The binder covers a largely nonpolar surface of a type IV toxin-antitoxin system AbiEi family antitoxin domain-containing protein from Microcella, formed by several helical segments, neighboring loops and the C-terminal tail.

Target sequence: MREFFTFEDCIAHHGGIMSRAELLRVGWTSHDVRIGVQYGWLHRLCRGWYGSVDLPAAVRASWAHGGPLACVSALEYLGAISSAGIEAPPHVCRPSRGHRLRYSGPAVVHWSDADANSGDRWCVSLEAALRQAALCAPERMPESTRPGGEPTQWSF

Starting minibinder: MLLELLIEALARLSEGAKSGNAEETAREVLAELEEAIKNNPYSEHIRKQLRNFMRRIRRRARRAQ

In silico complex, binder last:
Amino acid sequence: MREFFTFEDCIAHHGGIMSRAELLRVGWTSHDVRIGVQYGWLHRLCRGWYGSVDLPAAVRASWAHGGPLACVSALEYLGAISSAGIEAPPHVCRPSRGHRLRYSGPAVVHWSDADANSGDRWCVSLEAALRQAALCAPERMPESTRPGGEPTQWSF
Amino acid sequence: MLLELLIEALARLSEGAKSGNAEETAREVLAELEEAIKNNPYSEHIRKQLRNFMRRIRRRARRAQ
Repeated sequence: MREFFTFEDCIAHHGGIMSRAELLRVGWTSHDVRIGVQYGWLHRLCRGWYGSVDLPAAVRASWAHGGPLACVSALEYLGAISSAGIEAPPHVCRPSRGHRLRYSGPAVVHWSDADANSGDRWCVSLEAALRQAALCAPERMPESTRPGGEPTQWSF
Repeated sequence: MLLELLIEALARLSEGAKSGNAEETAREVLAELEEAIKNNPYSEHIRKQLRNFMRRIRRRARRAQ
């Protein structure tokens, strides 16, 4: 028995992105999911993952590569740094044992079980994004805000 | 600016942990983050991320006692 009447309500309650297993667990059948994608009531983001039709383009692009926004892409989405502008590849965080995915364009993949689960379904946590960016794209980080230490050792 | 706020918060928390002032530093950083949420028109998504960050800070400070 379903807990929700519509995919819209169901997915919104779960933060906009759900796995197939999560959809089945709350009462949708495999047939329901197939029909919902066919009629555009939810979008298939990548193998086994589905999202709201209202997801921001950056989040959809990230999940086409199998995980949440990471690194500079997370910081750009959150408004913490300016966009790189033209056609930089998205930075995505994936668990180290994620499914093989069909190629969907260039991306910078940050492999980490901990970071992939550190924030929400849309973005890694703020501290994960900062650590990743400090290592991956230090030129994008303000030097005046780098406290006299090594950003990779931010631990508390 | 959000980026600078976060970098400074992490740096202060790290220094506090190294110097044995983890609980005091956490309290100070949490107060500043609360003030930032109160005084800035952050999106709902950003506010949620900041509150989750604050929750992790509180958890870490309790373990340091």

Initially, binder helix 1 lays leucines and an isoleucine against target residues including I81, L126, L130, P142 and W154, while helix 3 runs from target L78 past E127 to F156. All structures and outcomes here come from prediction, not from experiment. Each candidate is compared with the reference, the best design so far. Residues numbered up to 65 are the binder's unless stated otherwise, and higher numbers are the target's.

## Candidate 1: E4A, L6Q, R56K

With E4A, L6Q and R56K, predicted affinity falls sharply, and no reliable pose emerges. E4 has no steady contact, but L6 rests on target L126 and L130, and R56 forms a salt bridge with E127. A polar glutamine between leucines is a plausible cause, although the shorter lysine may contribute.

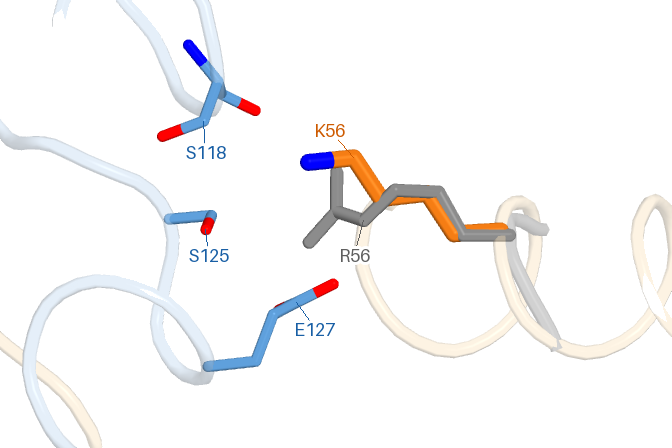
R56K, overlaid on the earlier pose near target S118, S125 and E127, with the old side chain gray, the new one orange and target residues blue. Only one of the repeated predictions is pictured each time, with dashes for its possible hydrogen bonds; some don't hold up in repeat predictions, and the text doesn't count them.

## Candidate 2: S14E

S14E is expected to enhance affinity. In helix 1, serine only grazes the target's tail, whereas glutamate packs against T152 and W154, although L10 loses its contact with W154. The longer side chain probably helps through reach, since no salt bridge appears. This candidate becomes the reference.

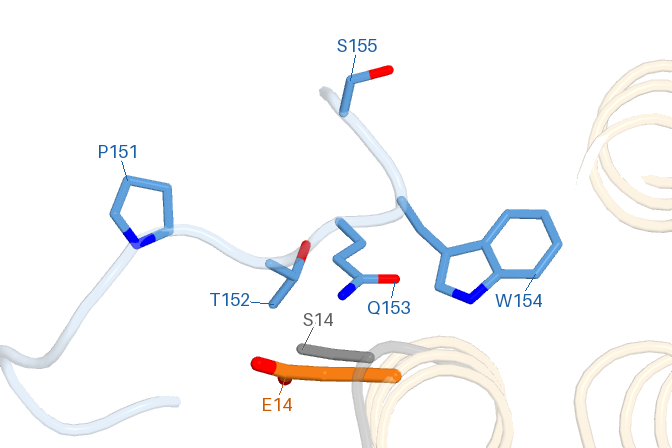
S14E beside target T152, Q153 and W154.

## Candidate 3: I7V, A11K, I46L

The combination of I7V, A11K and I46L is favored by the calculation. Valine gives up isoleucine's packing on target P142 and T145, while K11 just reaches S144 and T145. L46 stays on L78, which now also meets H45 and Q49. Helix 3 may sit more snugly, but no single substitution can be credited, and all three are carried forward.

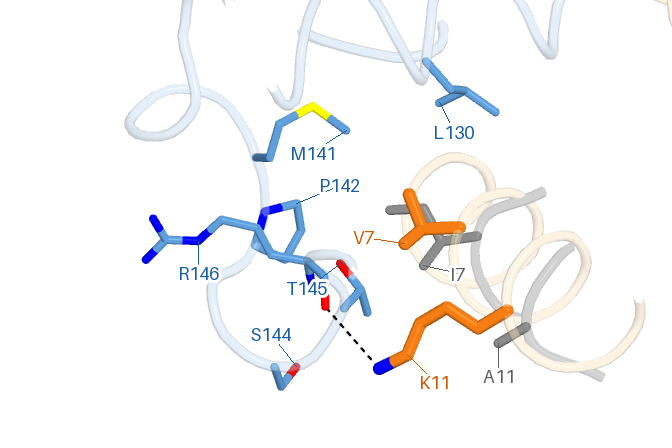
I7V and A11K near target M141, P142, S144 and T145.

## Candidate 4: H45R, R63A

H45R with R63A leaves predicted affinity essentially unchanged. Arginine hydrogen-bonds to the backbone of target Y77, but gives up histidine's bond to D120 and its packing on L78, W122 and C123. Position 63 has no steady contact either way. Gains and losses may cancel, and the reference stands.

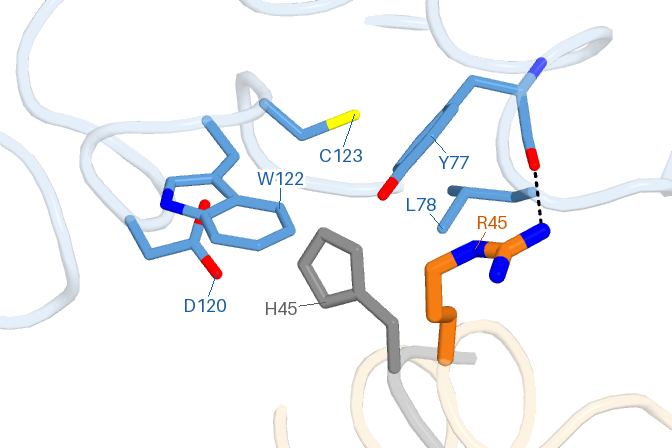
H45R among target Y77, L78, D120 and W122.

## Candidate 5: L46I, Q49A

L46I with Q49A is expected to give a much weaker binder. Both helix 3 positions still touch target L78, and A49 still meets L126, but H45 loses its bond to D120 and its contact with C123. A loosened H45 may matter, though these changes hardly explain so large a drop.

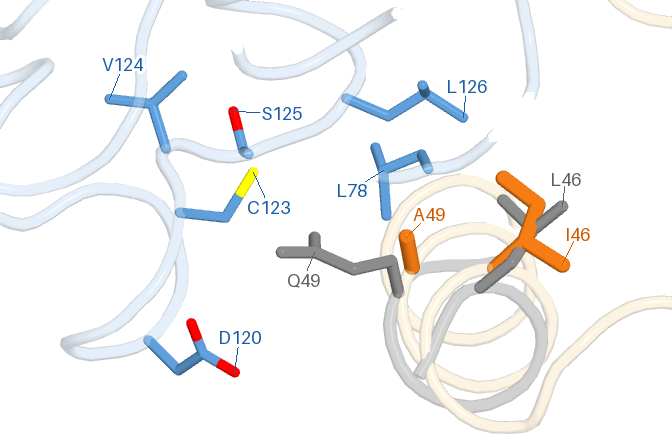
Q49A and L46I near target L78, D120 and L126.

## Candidate 6: S43M

S43M is predicted to impair binding severely. The serine, in the loop before helix 3, only brushes target L78, and the variant has no dependable pose. Methionine may crowd this corner or disturb the start of the helix, which serine is well suited to cap.

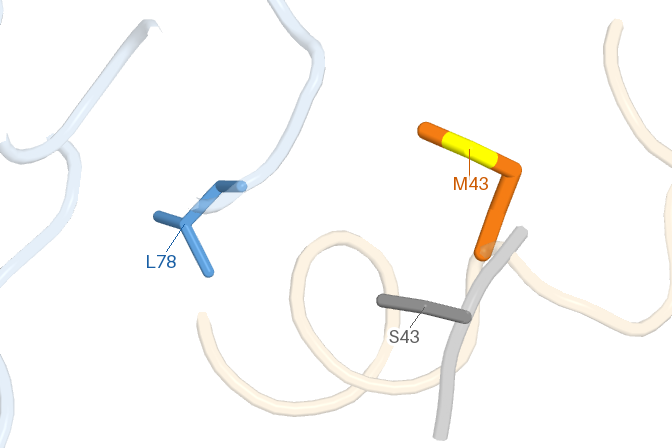
S43M, overlaid on the earlier pose beside target L78.

## Candidate 7: F53Y, R56L

F53Y with R56L is strongly disfavored by the calculation, which cannot place the binder with confidence. In the reference, F53 packs on target E127 and F156, and R56 pairs with E127. Leucine cannot form that salt bridge, and tyrosine adds a hydroxyl to a packed site, so either could be responsible.

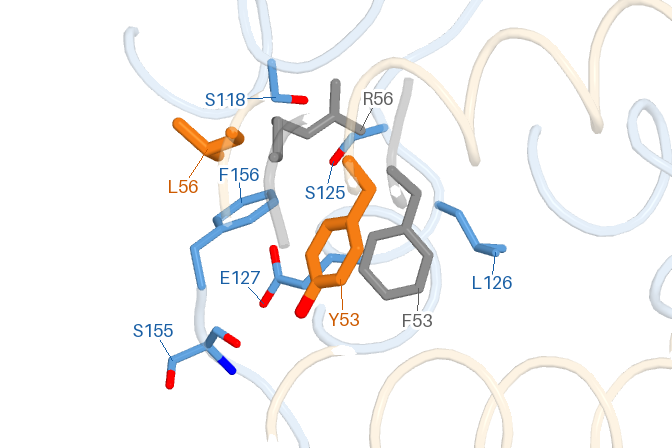
F53Y and R56L near target L126, E127 and F156.

## Candidate 8: M1L, L3N, E4Y

M1L, L3N and E4Y together are expected to reduce affinity greatly, leaving the pose uncertain. Of the original residues, only L3 has steady contacts, with target I81, M141 and P142. Polar asparagine on this nonpolar patch is the likeliest cause.

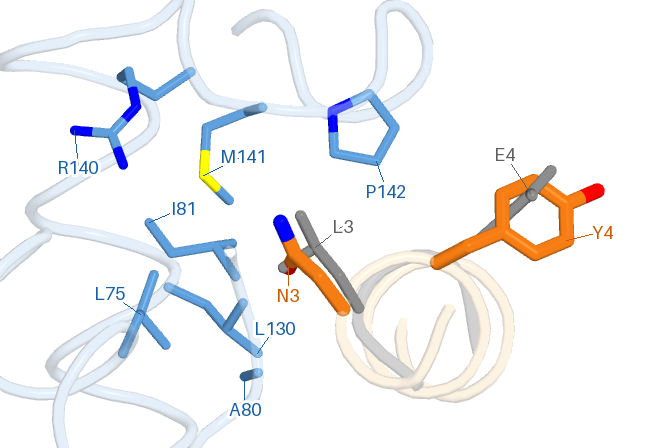
L3N and E4Y near target I81, M141 and P142.

## Candidate 9: L13V, L50K

Predicted affinity drops steeply with L13V and L50K, and no convincing pose remains. In the reference, L13 packs on target W154 and bonds to it through the backbone, while L50 lies on L126. Valine has less reach and lysine brings charge to a nonpolar contact, and their effects cannot be separated.

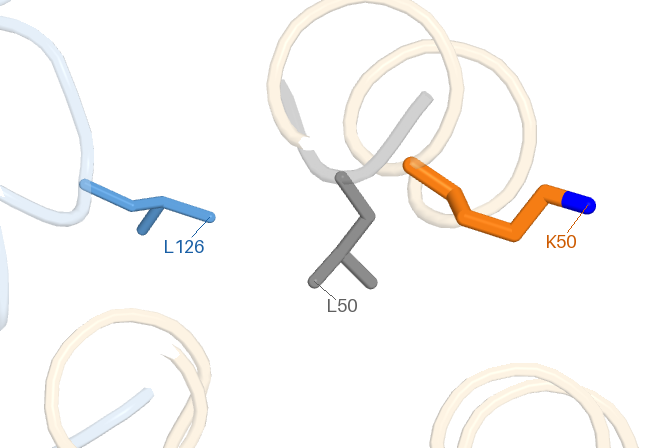
L50K, overlaid on the earlier pose beside target L126.

## Candidate 10: F53W

F53W is expected to make a far weaker binder. Tryptophan keeps target F156 and gains a hydrogen bond to the W154 backbone, but leaves E127. Elsewhere, L10 loses L130 and R56 loses F156. The larger ring seems to disturb its neighbors by more than the new bond repays.

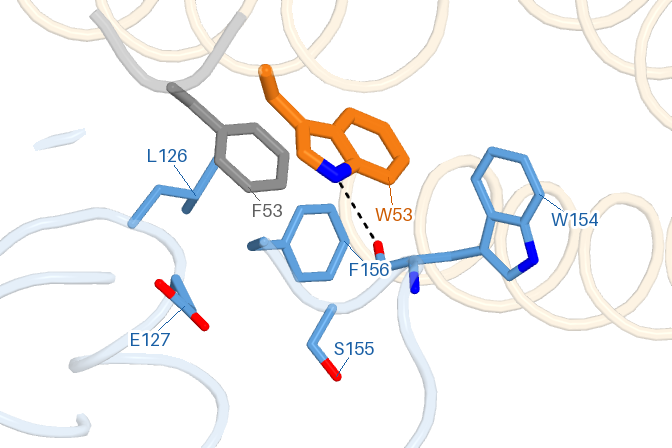
F53W among target E127, W154 and F156.

## Candidate 11: H45R, Q49A

Predicted affinity rises with H45R and Q49A. Replacing histidine's broader contacts, arginine hydrogen-bonds to target Y77, including its backbone, and packs on Y77 and L78. Alanine keeps L78 but releases L126, and K11 gains a bond to the S144 backbone.

Neither substitution helped with its earlier partner, which suggests that they cooperate. A small residue at 49 may let R45, one helical turn away, settle against the target. This pair enters the reference.

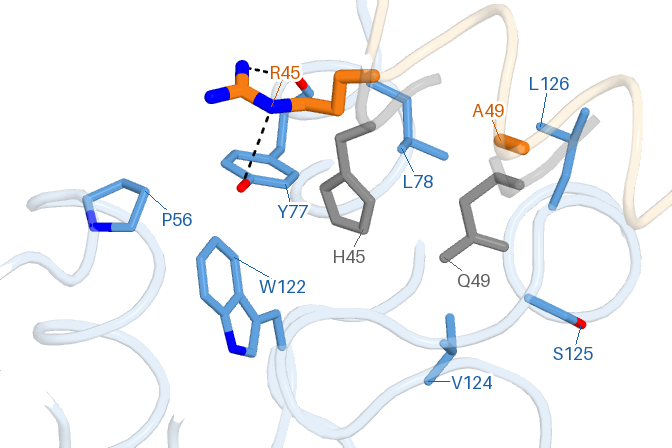
H45R and Q49A near target Y77, L78 and L126.

## Candidate 12: F53K

F53K is predicted to impair binding. Lysine forms a salt bridge with target E127 but loses the ring's contact with L126. The pose shifts, and both L6 and L10 leave L130. As with tryptophan, a new polar bond apparently cannot replace the fit of phenylalanine.

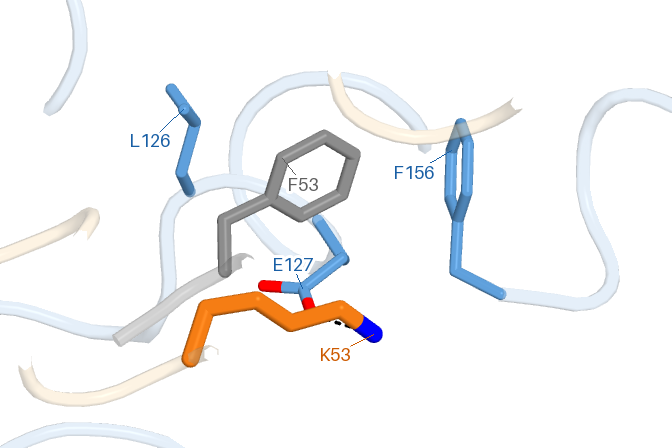
F53K beside target L126, E127 and F156.

## Candidate 13: L3F, L10F, A49V

The calculation heavily disfavors L3F, L10F and A49V together and finds no reliable pose. All three enlarge residues already packed against the target: L3 on I81, M141 and P142, L10 on E127 and L130, and A49 on L78. Crowding is a reasonable inference, though its site is unknown.

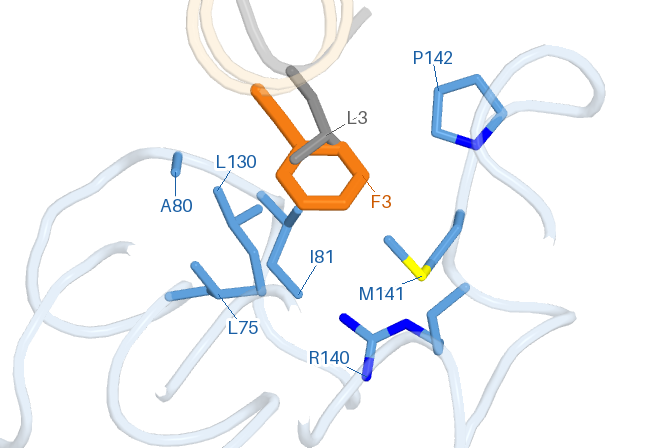
L3F near target I81, M141 and P142.

## Candidate 14: E44P, L46I, L50I

E44P, L46I and L50I have no appreciable effect on predicted affinity and are not retained. Position 44 stays off the interface, and 50 still only skims target L126. I46 keeps L78, adding a backbone hydrogen bond to it and contact with L126. Isoleucine is thus tolerated here, so the loss in candidate 5 probably depends on its context.

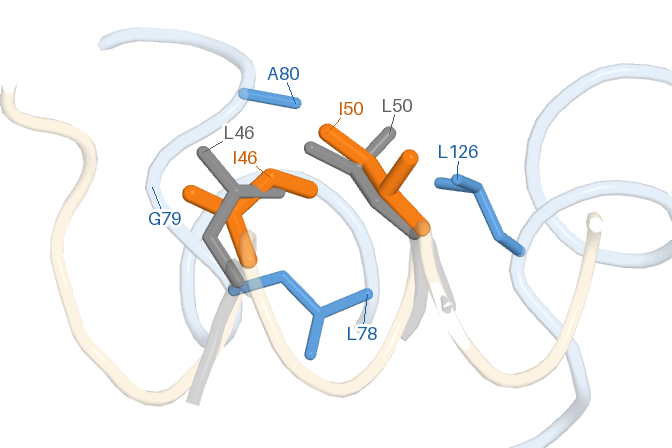
L46I and L50I near target L78 and L126.

## Candidate 15: N39H

N39H is neutral in the calculation. Neither side chain at this helix 2 position makes steady contact with the target, and the reference keeps asparagine.

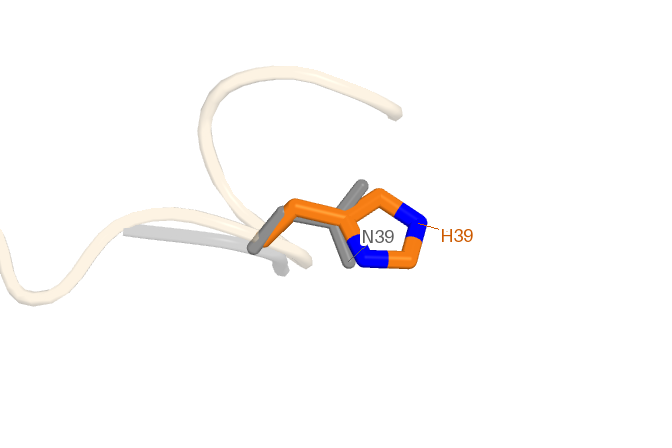
N39H, with no target residue close enough to be drawn.

## Candidate 16: L6K

L6K is expected to reduce affinity drastically, and the binder has no settled pose. Lysine would put a charge where leucine packs on target L126 and L130. This lone substitution supports the suspicion from candidate 1 that position 6 needs a nonpolar side chain.

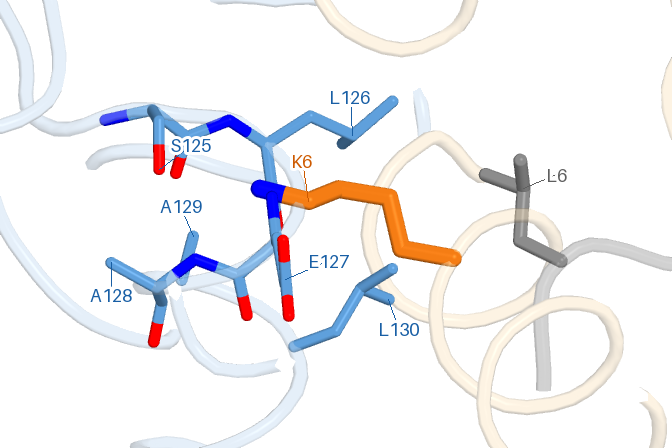
L6K, overlaid on the earlier pose near target L126 and L130.

## Candidate 17: L3Y, L6S, R45S

With L3Y, L6S and R45S, predicted affinity plunges and the pose is unresolved. Tyrosine adds bulk where L3 meets target I81, M141 and P142, while the serines remove the side chains that engage L126, L130 and Y77. Another polar residue at 6 might suffice, but all three could contribute.

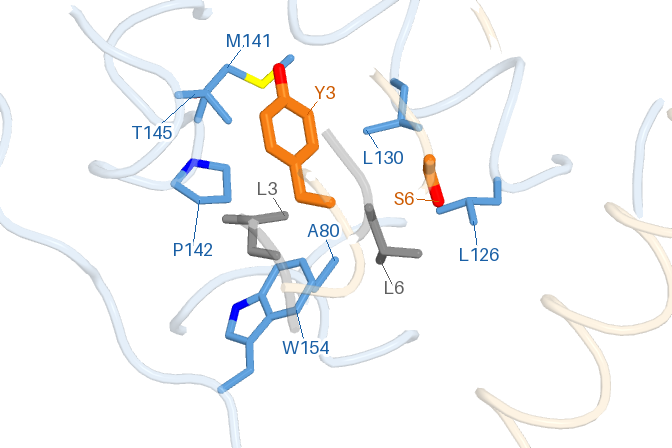
L3Y and L6S near target L126, L130, M141 and P142.

## Candidate 18: E8D

E8D is expected to leave affinity about the same. The shorter aspartate loses glutamate's hydrogen bond to target S144, suggesting that this bond contributes little. The reference keeps E8.

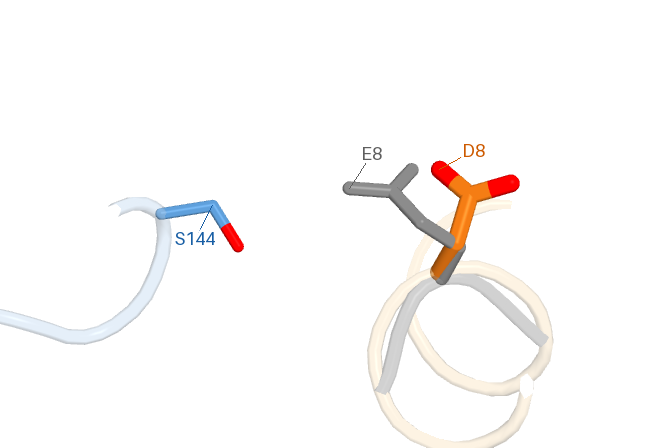
E8D beside target S144.

## Candidate 19: L3V, L46F, R60M

L3V, L46F and R60M are predicted to weaken binding greatly. V3 retains leucine's target partners, F46 adds L126 to L78, and M60 keeps F156 but loses W154. The bond from E8 to S144 also disappears. Altered fit or the loss of arginine's charge may matter, but the contacts do not explain the size of the fall.

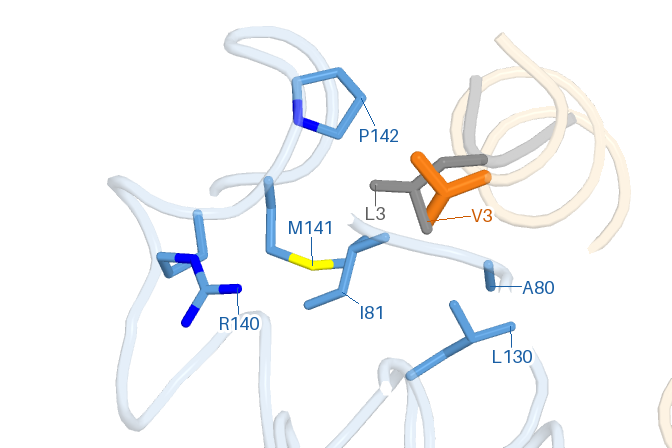
L3V near target I81, M141 and P142.

## The resulting design

Candidate 11 is the best overall, carrying I7V, A11K, S14E, H45R, I46L and Q49A. Its interface is modelled with confidence, and its predicted affinity is far above that of the starting design.

Final sequence: MLLELLVEALKRLEEGAKSGNAEETAREVLAELEEAIKNNPYSERLRKALRNFMRRIRRRARRAQ

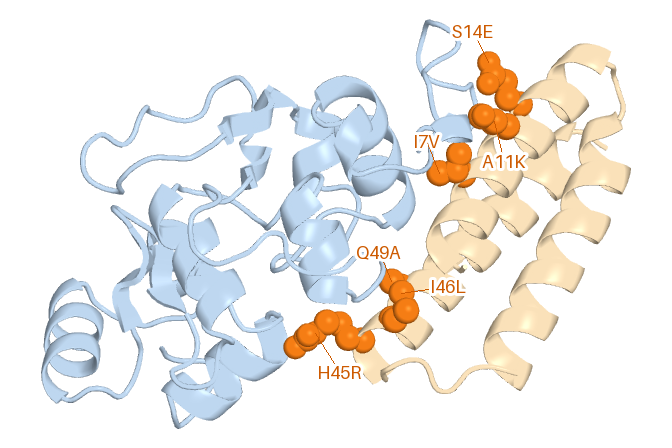
The final complex, with the target pale blue, the binder pale orange and side chains that differ from the start as orange spheres.

## What the predictions favor

On helix 1, the predictions favor leucines at 3, 6 and 10 against the target's nonpolar surface around I81, L130, M141 and P142, with L13 on W154. Position 6 has the most direct evidence, while the others are changed only in combinations. Glutamate is preferred to serine at 14, although it has no steady contact in the final model, and V7 and K11 are favored as part of a group with L46.

On helix 3, the calculation prefers R45 bonded to target Y77 together with a small A49, and leucine or isoleucine at 46 on L78. Phenylalanine is the best residue tried at 53, with R56 paired to E127 and R60 lying on W154 and F156.

The changes to avoid are polar or charged residues at 6, methionine at 43, tryptophan or lysine at 53 and, less certainly, added bulk at 3, 10 and 49. On this surface, an extra polar bond is not predicted to repay disturbed packing.